# Mutations in a minibinder against a bacterial transcriptional regulator

The target is a bacterial two-component transcriptional regulator of the winged helix family.

Target sequence: MGEKRSPRVLVIEDDIELCKVLRTLLEQSGFRVDVAYDGETGLALLRKNHPAVAMIDIVLPRLNGLEIIAEIIRMVPEERPKILVLTGVASDSGITDQQWCEKLNVDAYISKPADPKHIVEVVNQLLA

Starting binder sequence: PSPAEREARRKRLKKEIKAVILEIFALFDKVARLPYGSKERKATNDELIAVIHQLERLEIRLAQ

The two are predicted to dock like this:
């Protein structure tokens, strides 16, 4: 039913092997996937391709993932992606997943280490 | 530095990082309350980005 364009997911993560696994699983789930290994490339792809979901690691080389989120909230509201934050920083800080989600106005938060299948399930849920 | 000194330094840096994250949360909230396109929203977002850079510097120090 319907030949709708497959949703695009942008993965901004510097762990190349995790990106390979996520791309494979996300493509198997029917998504179009872009991958960026640093924040500057990630922000450029965000602006170019208007993904439905941006998966963002907060701790990235060159451009911090929080800065990418700050740039998303500058965007026209109807062009903003759903945001999934994936990082280990929150577990060290004592800040809960709920606080990250509420305070950053992100749609989901997953602490590393995380099962890539669970990450894909969350992406599906964000677009359901 | 001794193991105890390294642990004390790590604890201090983690406290500083938490404080900066809470400041970032406050700035995100302030931006969200300001009218889209206003000068104040832009200025607050610029401040937010500056504090995010401060967080990045602290995280680099923690990794050392």
């Amino acid at each position: 039913m319907g030949e709708k364009r497959s949703p695009r997911v942008l993965v901004i993560e510097d762990d190349i092997e995790l990106c390979k696994v996520l791309r494979t699983l996300l493509e198997q789930s029917g998504f179009r996937v872009d991958v960026a290994y640093d924040g500057e490339t990630g922000l450029a792809l965000l602006r170019k391709n208007h993904p439905a979901v941006a998966m963002i690691d907060i701790v990235l080389p060159r451009l911090n993932g929080l800065e990418i989120i700050a740039e998303i909230i500058r965007m026209v509201p109807e062009e903003r992606p759903k945001i999934l934050v994936l990082t280990g920083v929150a577990s060290d800080s004592g800040i809960t997943d709920q606080q990250w989600c509420e305070k950053l106005n992100v749609d989901a938060y997953i602490s590393k280490p995380a099962d890539p299948k669970h990450i894909v399930e969350v992406v599906n849920q964000l677009l359901a | 530095p001794s193991p105890a000194e390294r642990e004390a330094r790590r604890k201090r840096l983690k406290k500083e990082i938490k404080a900066v994250i809470l400041e970032i949360f406050a700035l995100f909230d302030k931006v969200a309350r300001l009218p889209y396109g206003s000068k104040e929203r832009k200025a607050t977002n610029d401040e937010l980005i500056a504090v995010i850079h401060q967080l990045e510097r602290l995280e680099i120090r923690l990794a050392q």

All structures and effects on binding described here are computed predictions, not measurements.

(1) Ile24Met alters a residue in the binder's first helix that rests on target Leu66. Due to this mutation, the predicted interaction is reinforced, and the mutant replaces the starting design as the reference. The binder shifts, and Met24 reaches target Trp100 as well as Leu66, perhaps because its longer, flexible chain can span both. Elsewhere, binder Asn45 gains a hydrogen bond to target Glu67.

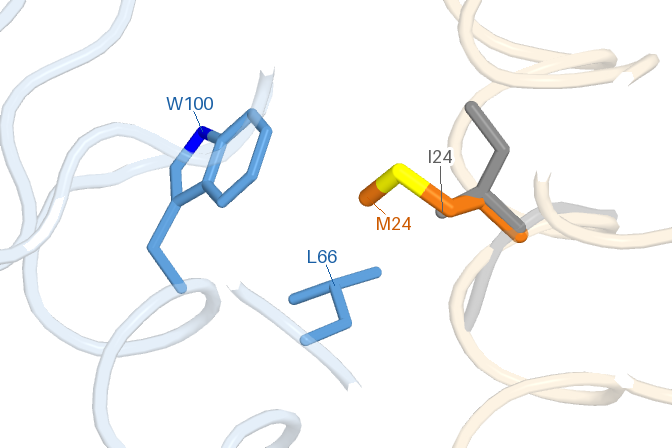
Ile24Met with target Leu66 and Trp100, the old binder superposed on the new pose (old side chain gray, new orange, target residues blue). Dashes in these pictures mark polar contacts in a single prediction; the text counts only contacts that most of the models share.

(2) Leu22Tyr, Glu56Gln and Glu59Gln come together. Leu22 grazes target Ile95, while in the second helix Glu56 meets target Val59, and Glu59 contacts target Val89 and Ala90. Introduced into the binder, the mutations give an improved predicted affinity and are kept. Tyr22 packs against target Ile95 and hydrogen-bonds to Gln99, Gln56 retains its contact, and Gln59 bonds to the target backbone at Val89 and Ser91. The added hydrogen-bond donors may help, although no single mutation can be credited.

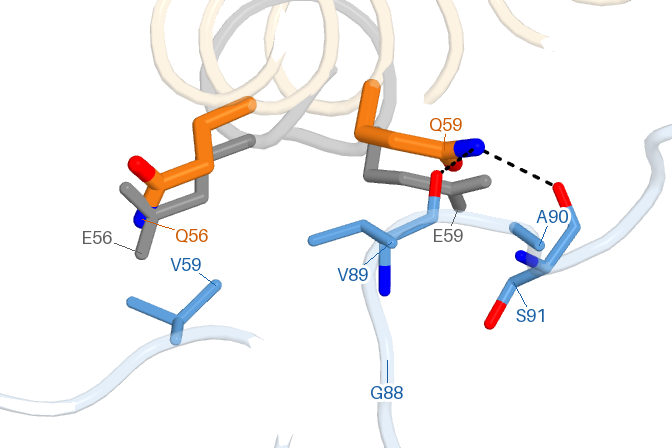
Glu59Gln and Glu56Gln with target Val59, Val89, Ala90 and Ser91.

(3) Asn45Gln lengthens the binder side chain that touches and hydrogen-bonds to target Glu67. In this mutant, modelled recognition of the target is far poorer than in the reference, and Asn45 stays. Gln45 lies against target Arg74 instead, the pose shifts, and binder Lys18 leaves target Ile95. Contact with Glu67 may therefore help position the binder.

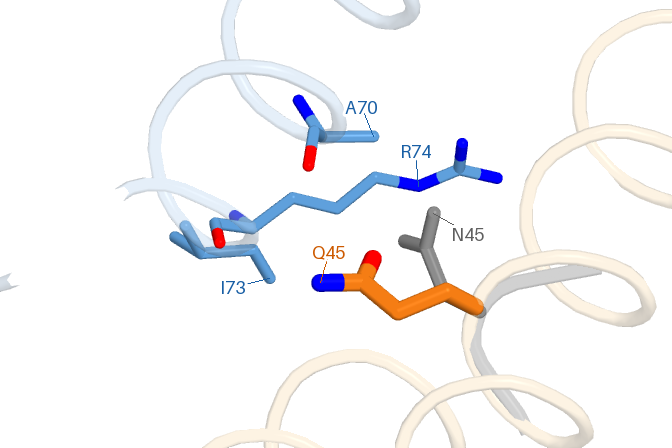
Asn45Gln with target Ala70, Ile73 and Arg74, the old binder superposed on the new pose.

(4) Phe28Tyr is combined with Tyr36Asp and Leu62Ile. Phe28 sits among target Leu66, Ile69, Ala70, Ile73 and Leu104; Tyr36, in the binder's loop, touches target Glu71; and Leu62 brushes target Asp92. Predicted affinity goes down, and the mutant is discarded. Tyr28 bonds to the backbone of target Leu104 but loses Ile73, Asp36 lies near target Glu71, and Ile62 packs against target Asp92. Either a hydroxyl in a nonpolar patch or repulsion between carboxylates could be responsible.

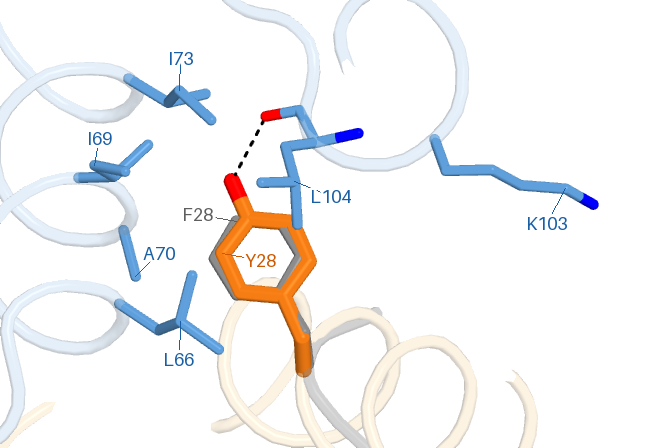
Phe28Tyr with target Leu66, Ile69, Ala70, Ile73 and Leu104.

(5) Tyr22Thr replaces the binder residue that covers target Ile95 and bonds to Gln99. For binding to the target, the mutation is predicted to be detrimental, so Tyr22 remains. Thr22 makes no lasting contact and is probably too short to reach.

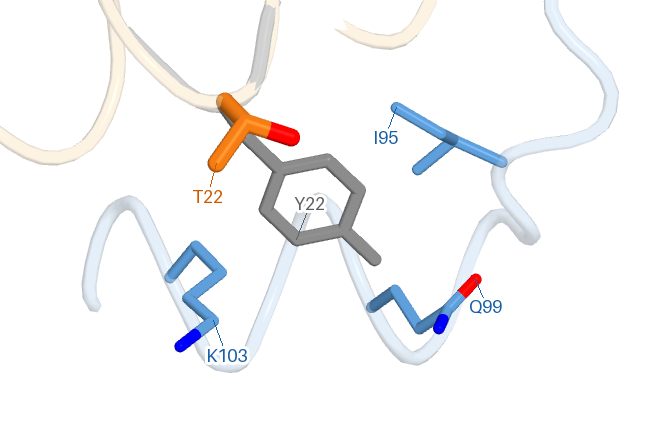
Tyr22Thr with target Ile95, Gln99 and Lys103.

(6) Asn45Val exchanges the binder amide bonded to target Glu67 for a branched, nonpolar group. Due to this mutation, the computed interaction is severely undermined, and the reference stands. Like glutamine, valine leaves target Glu67 for Arg74 as the pose shifts, and binder Phe28 loses target Leu66. Two unlike side chains thus point to the lost Glu67 contact as a likely cause.

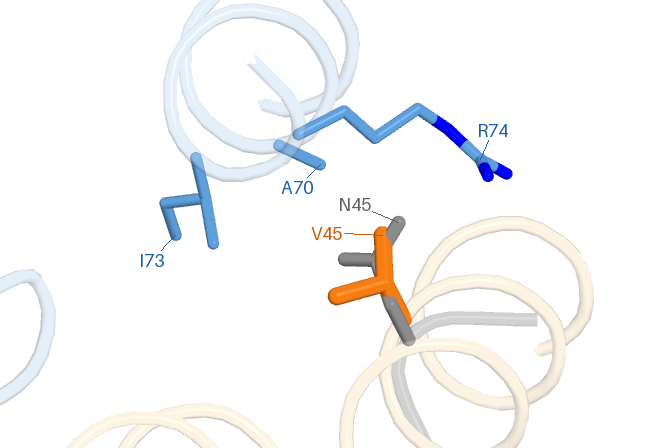
Asn45Val with target Ala70, Ile73 and Arg74, the old binder superposed on the new pose.

(7) Ile21Thr is paired with Ile49Thr. Ile21 contacts target Ala90, Ile95 and Trp100, whereas Ile49 scarcely reaches target Asn64. Introduced into the binder, the pair improves the expected affinity and is carried forward. Thr21 keeps the same partners, Thr49 hydrogen-bonds to Asn64, and binder Gln59 gains bonds to target Ser91 and Asp92. A hydroxyl plausibly suits the asparagine amide better than a hydrocarbon does, but neither mutation is tested alone.

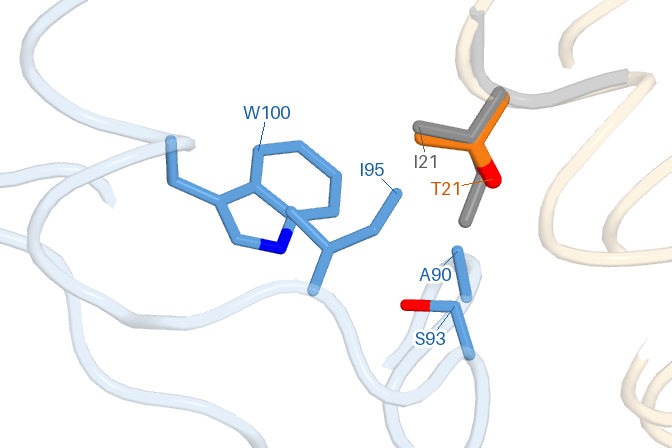
Ile21Thr with target Ala90, Ser93, Ile95 and Trp100.

(8) Lys30Gln removes a charge from a binder position with no persistent target contact. In this mutant, predicted recognition is about equal to that of the reference, which is retained. Gln30 also finds no partner, which probably explains the result.

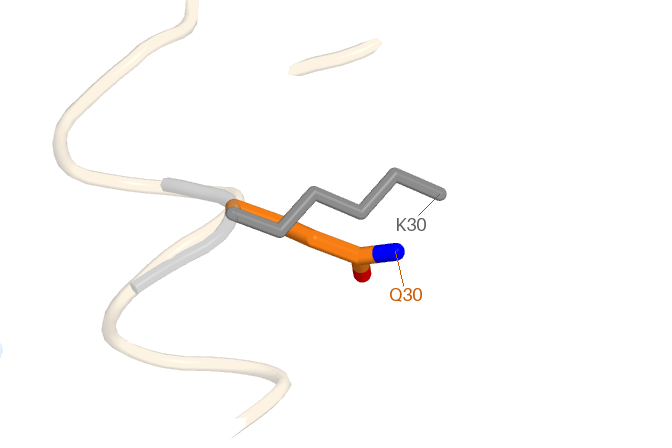
Lys30Gln, with no target residue near enough to draw.

(9) Tyr36Arg, Arg41Gln and Gln54Arg are made together. Tyr36 now rests on target Arg74, Arg41 lies near that same positive charge, and Gln54 has no stable partner. Predicted affinity goes up, and this mutant becomes the reference. Arg36 forms a salt bridge with target Glu71, despite lying near target Arg47 and Arg74. Gln41 only skims Arg74, which gains bonds to the binder backbone at Val31 and Leu34, and Arg54 remains free. The new ion pair and reduced repulsion at position 41 may both contribute.

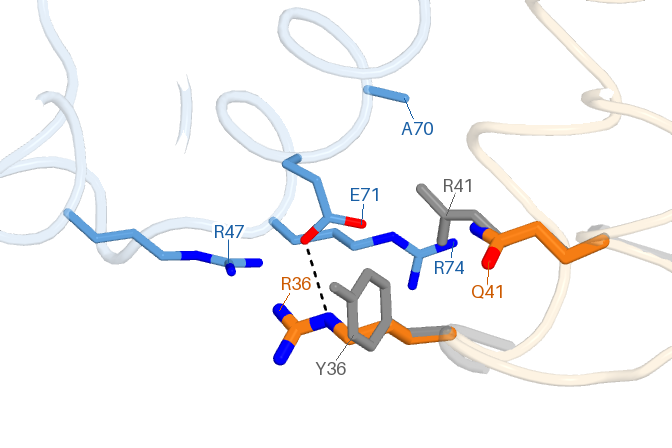
Tyr36Arg and Arg41Gln with target Arg47, Glu71 and Arg74.

(10) Thr21Tyr, Met24Ile and Phe28Leu alter one face of the binder's first helix. Thr21 touches target Ala90, Ile95 and Trp100, Met24 spans target Leu66 and Trp100, and Phe28 covers the patch around target Ile69. For binding, the combination is predicted to be strongly detrimental and is dropped. The mutant cannot be placed reliably on the target, so contacts cannot explain the loss. Crowding at position 21 and reduced reach at 24 and 28 are possibilities.

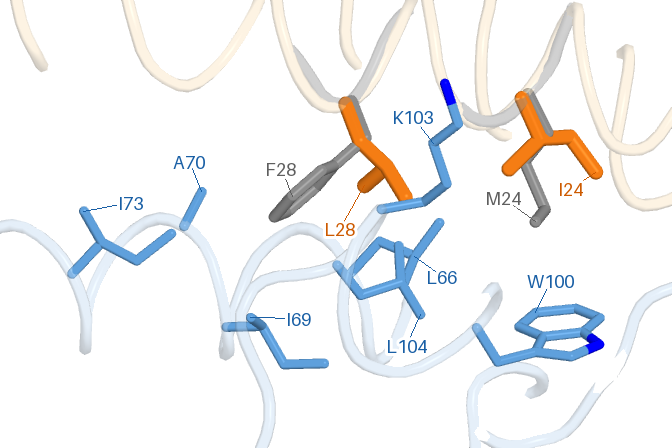
Phe28Leu and Met24Ile, superposed on the reference pose, with target Leu66, Ile69, Ile73, Trp100 and Leu104.

(11) Phe28Val removes the binder ring that contacts target Leu66, Ile69, Ala70, Ile73 and Leu104. Due to this mutation, the modelled interaction is undermined, and Phe28 is retained. Of those partners, Val28 reaches only Leu104. This broad patch appears to need size as well as hydrophobicity.

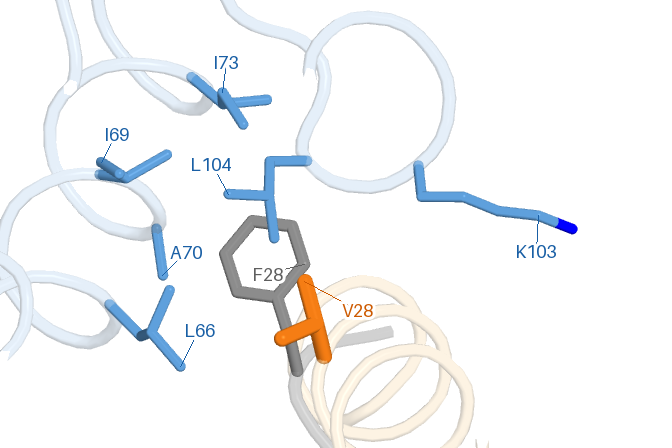
Phe28Val with target Leu66, Ile69, Ala70, Ile73 and Leu104.

(12) Lys14Arg and Arg33Lys accompany Leu55Ile. Lys14 and Arg33 lightly touch target Asp92 and Arg74, respectively, and Leu55 lies on target Val89 and Ala90. Introduced into the binder, the mutations leave computed affinity roughly conserved and are not adopted. Arg14 and Lys33 remain peripheral, and Ile55 keeps the same partners. Preserved charge and hydrophobicity probably account for this.

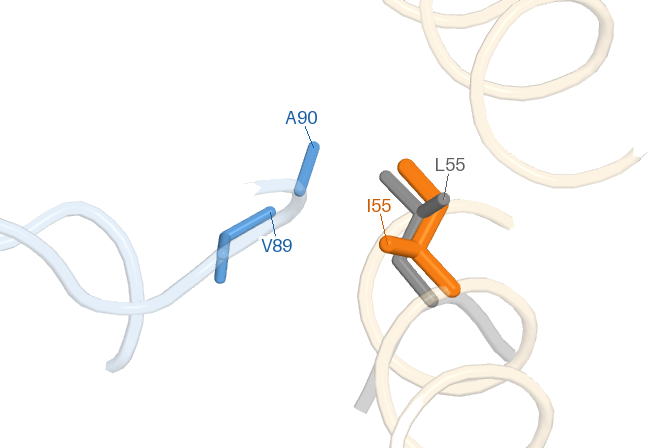
Leu55Ile with target Val89 and Ala90.

(13) Tyr22Asn, Phe25Met and Leu62Asn are combined. Tyr22 contacts target Ile95; Phe25 contacts target Ile95, Trp100, Lys103 and Leu104; and Leu62 contacts target Asp92. In this mutant, predicted recognition is poorer than in the reference, which stands. Asn62 hydrogen-bonds to Asp92, but Asn22, Met25 and binder Lys18 all lack contact with target Ile95. Uncovering that hydrophobic residue may outweigh the new bond.

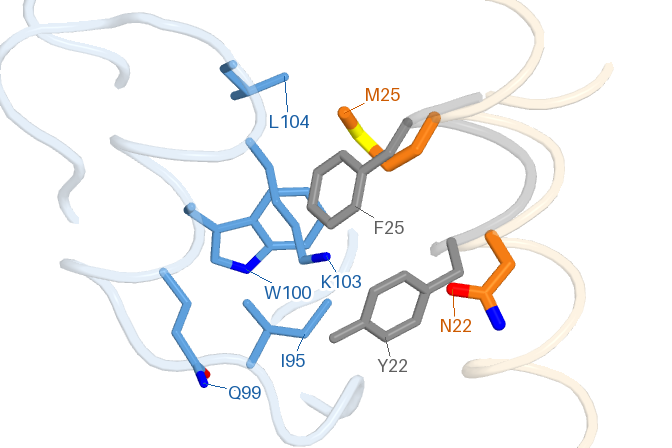
Phe25Met and Tyr22Asn with target Ile95, Gln99, Trp100, Lys103 and Leu104.

(14) Arg36Glu and Asn45Lys replace the binder residues that pair with target Glu71 and hydrogen-bond to target Glu67, respectively. Predicted affinity stays about the same, and the reference is unchanged. Glu36 forms a salt bridge with target Arg74, though close to the negative Glu71, so one ion pair may substitute for another. Lys45 loses the hydrogen bond but, unlike Gln45 and Val45, still lies against Glu67. That contact may matter more than the bond itself, although compensation between the mutations is possible.

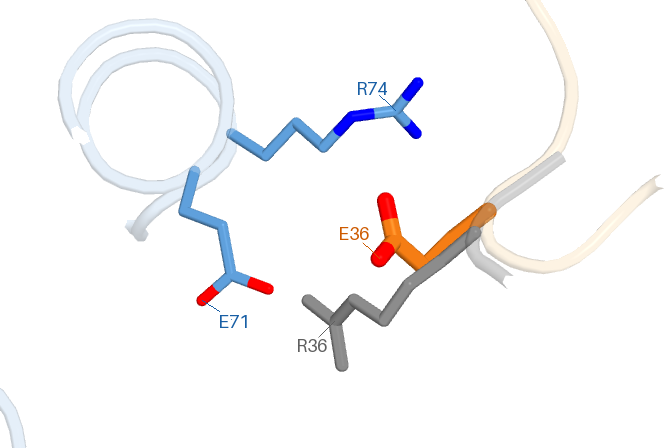
Arg36Glu with target Glu71 and Arg74.

(15) Lys18Arg, Tyr22Pro and Ala32Asp come together. Lys18 and Tyr22 both touch target Ile95, and the Ala32 backbone bonds to target Arg74. For binding, the set is computed to be highly detrimental and is discarded. Asp32 keeps the backbone bond, but Arg18 moves to target Ser93 and Gly94, and Pro22 has no stable partner. Lost packing around Ile95 is a likely cause, and proline may also destabilize the helix.

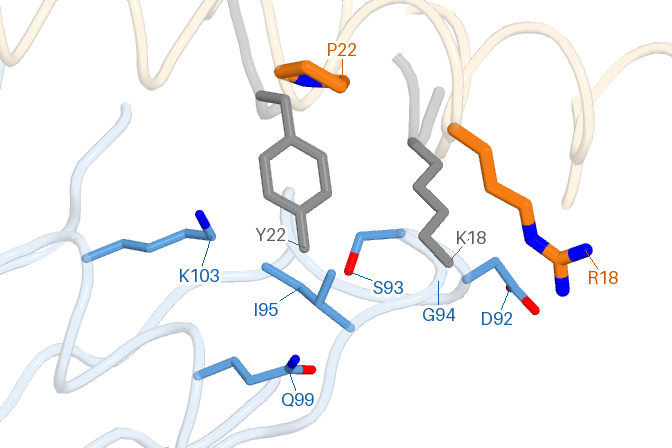
Lys18Arg and Tyr22Pro with target Ser93, Gly94, Ile95 and Gln99.

(16) Lys42Glu reverses the charge of a binder residue that has no sustained target contact in the reference. With this mutation, the predicted interaction is essentially undisturbed, and Lys42 is kept. Glu42 likewise finds no partner, so its charge probably matters little.

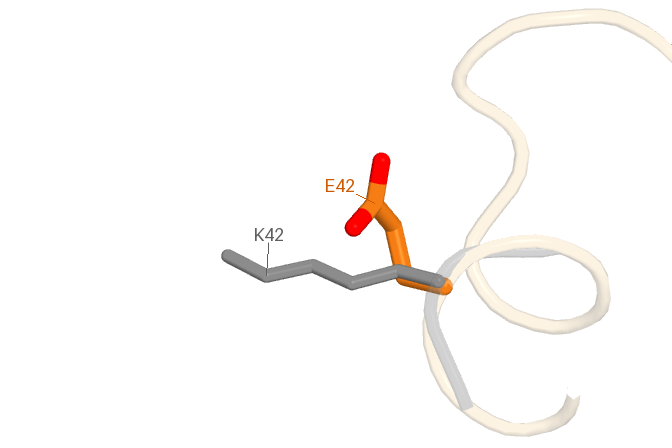
Lys42Glu, with no target residue near enough to draw.

The best design overall is mutant 9, which is predicted to bind far better than the starting design. It carries Ile21Thr, Leu22Tyr, Ile24Met, Tyr36Arg, Arg41Gln, Ile49Thr, Gln54Arg, Glu56Gln and Glu59Gln.

Final binder sequence: PSPAEREARRKRLKKEIKAVTYEMFALFDKVARLPRGSKEQKATNDELTAVIHRLQRLQIRLAQ

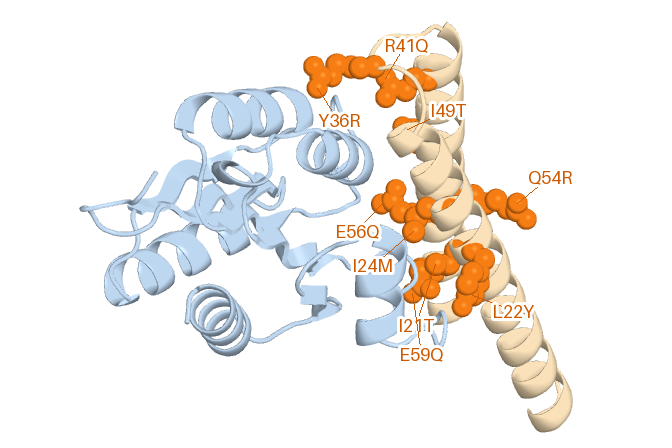
The final complex, with the target pale blue, the binder pale orange and side chains that differ from the start as orange spheres.

The predictions favor a binder whose first helix covers the target's hydrophobic surface with large side chains. Tyr22 lies on target Ile95, flexible Met24 spans target Leu66 and Trp100, Phe25 meets target Ile95, Trp100, Lys103 and Leu104, and Phe28 fills the patch around target Ile69. The smaller threonine is accommodated at position 21.

Around this core, the favored design supplies neutral polar groups: Asn45 for target Glu67, Thr49 for target Asn64, and Gln59 for target Ser91 and Asp92. An aliphatic residue at position 55 covers target Val89 and Ala90. Near the binder's loop, the backbone bonds to target Arg74, and a long charged residue at position 36 can pair with target Glu71 or Arg74. The preferences at 21, 36, 49, 55 and 59 rest on combined mutations and are less certain.

The predictions disfavor small residues at binder positions 22 and 28, changes that uncover target Ile95, and replacements at 45 that abandon target Glu67. Charge changes at positions 30 and 42, which lack target partners, make little predicted difference.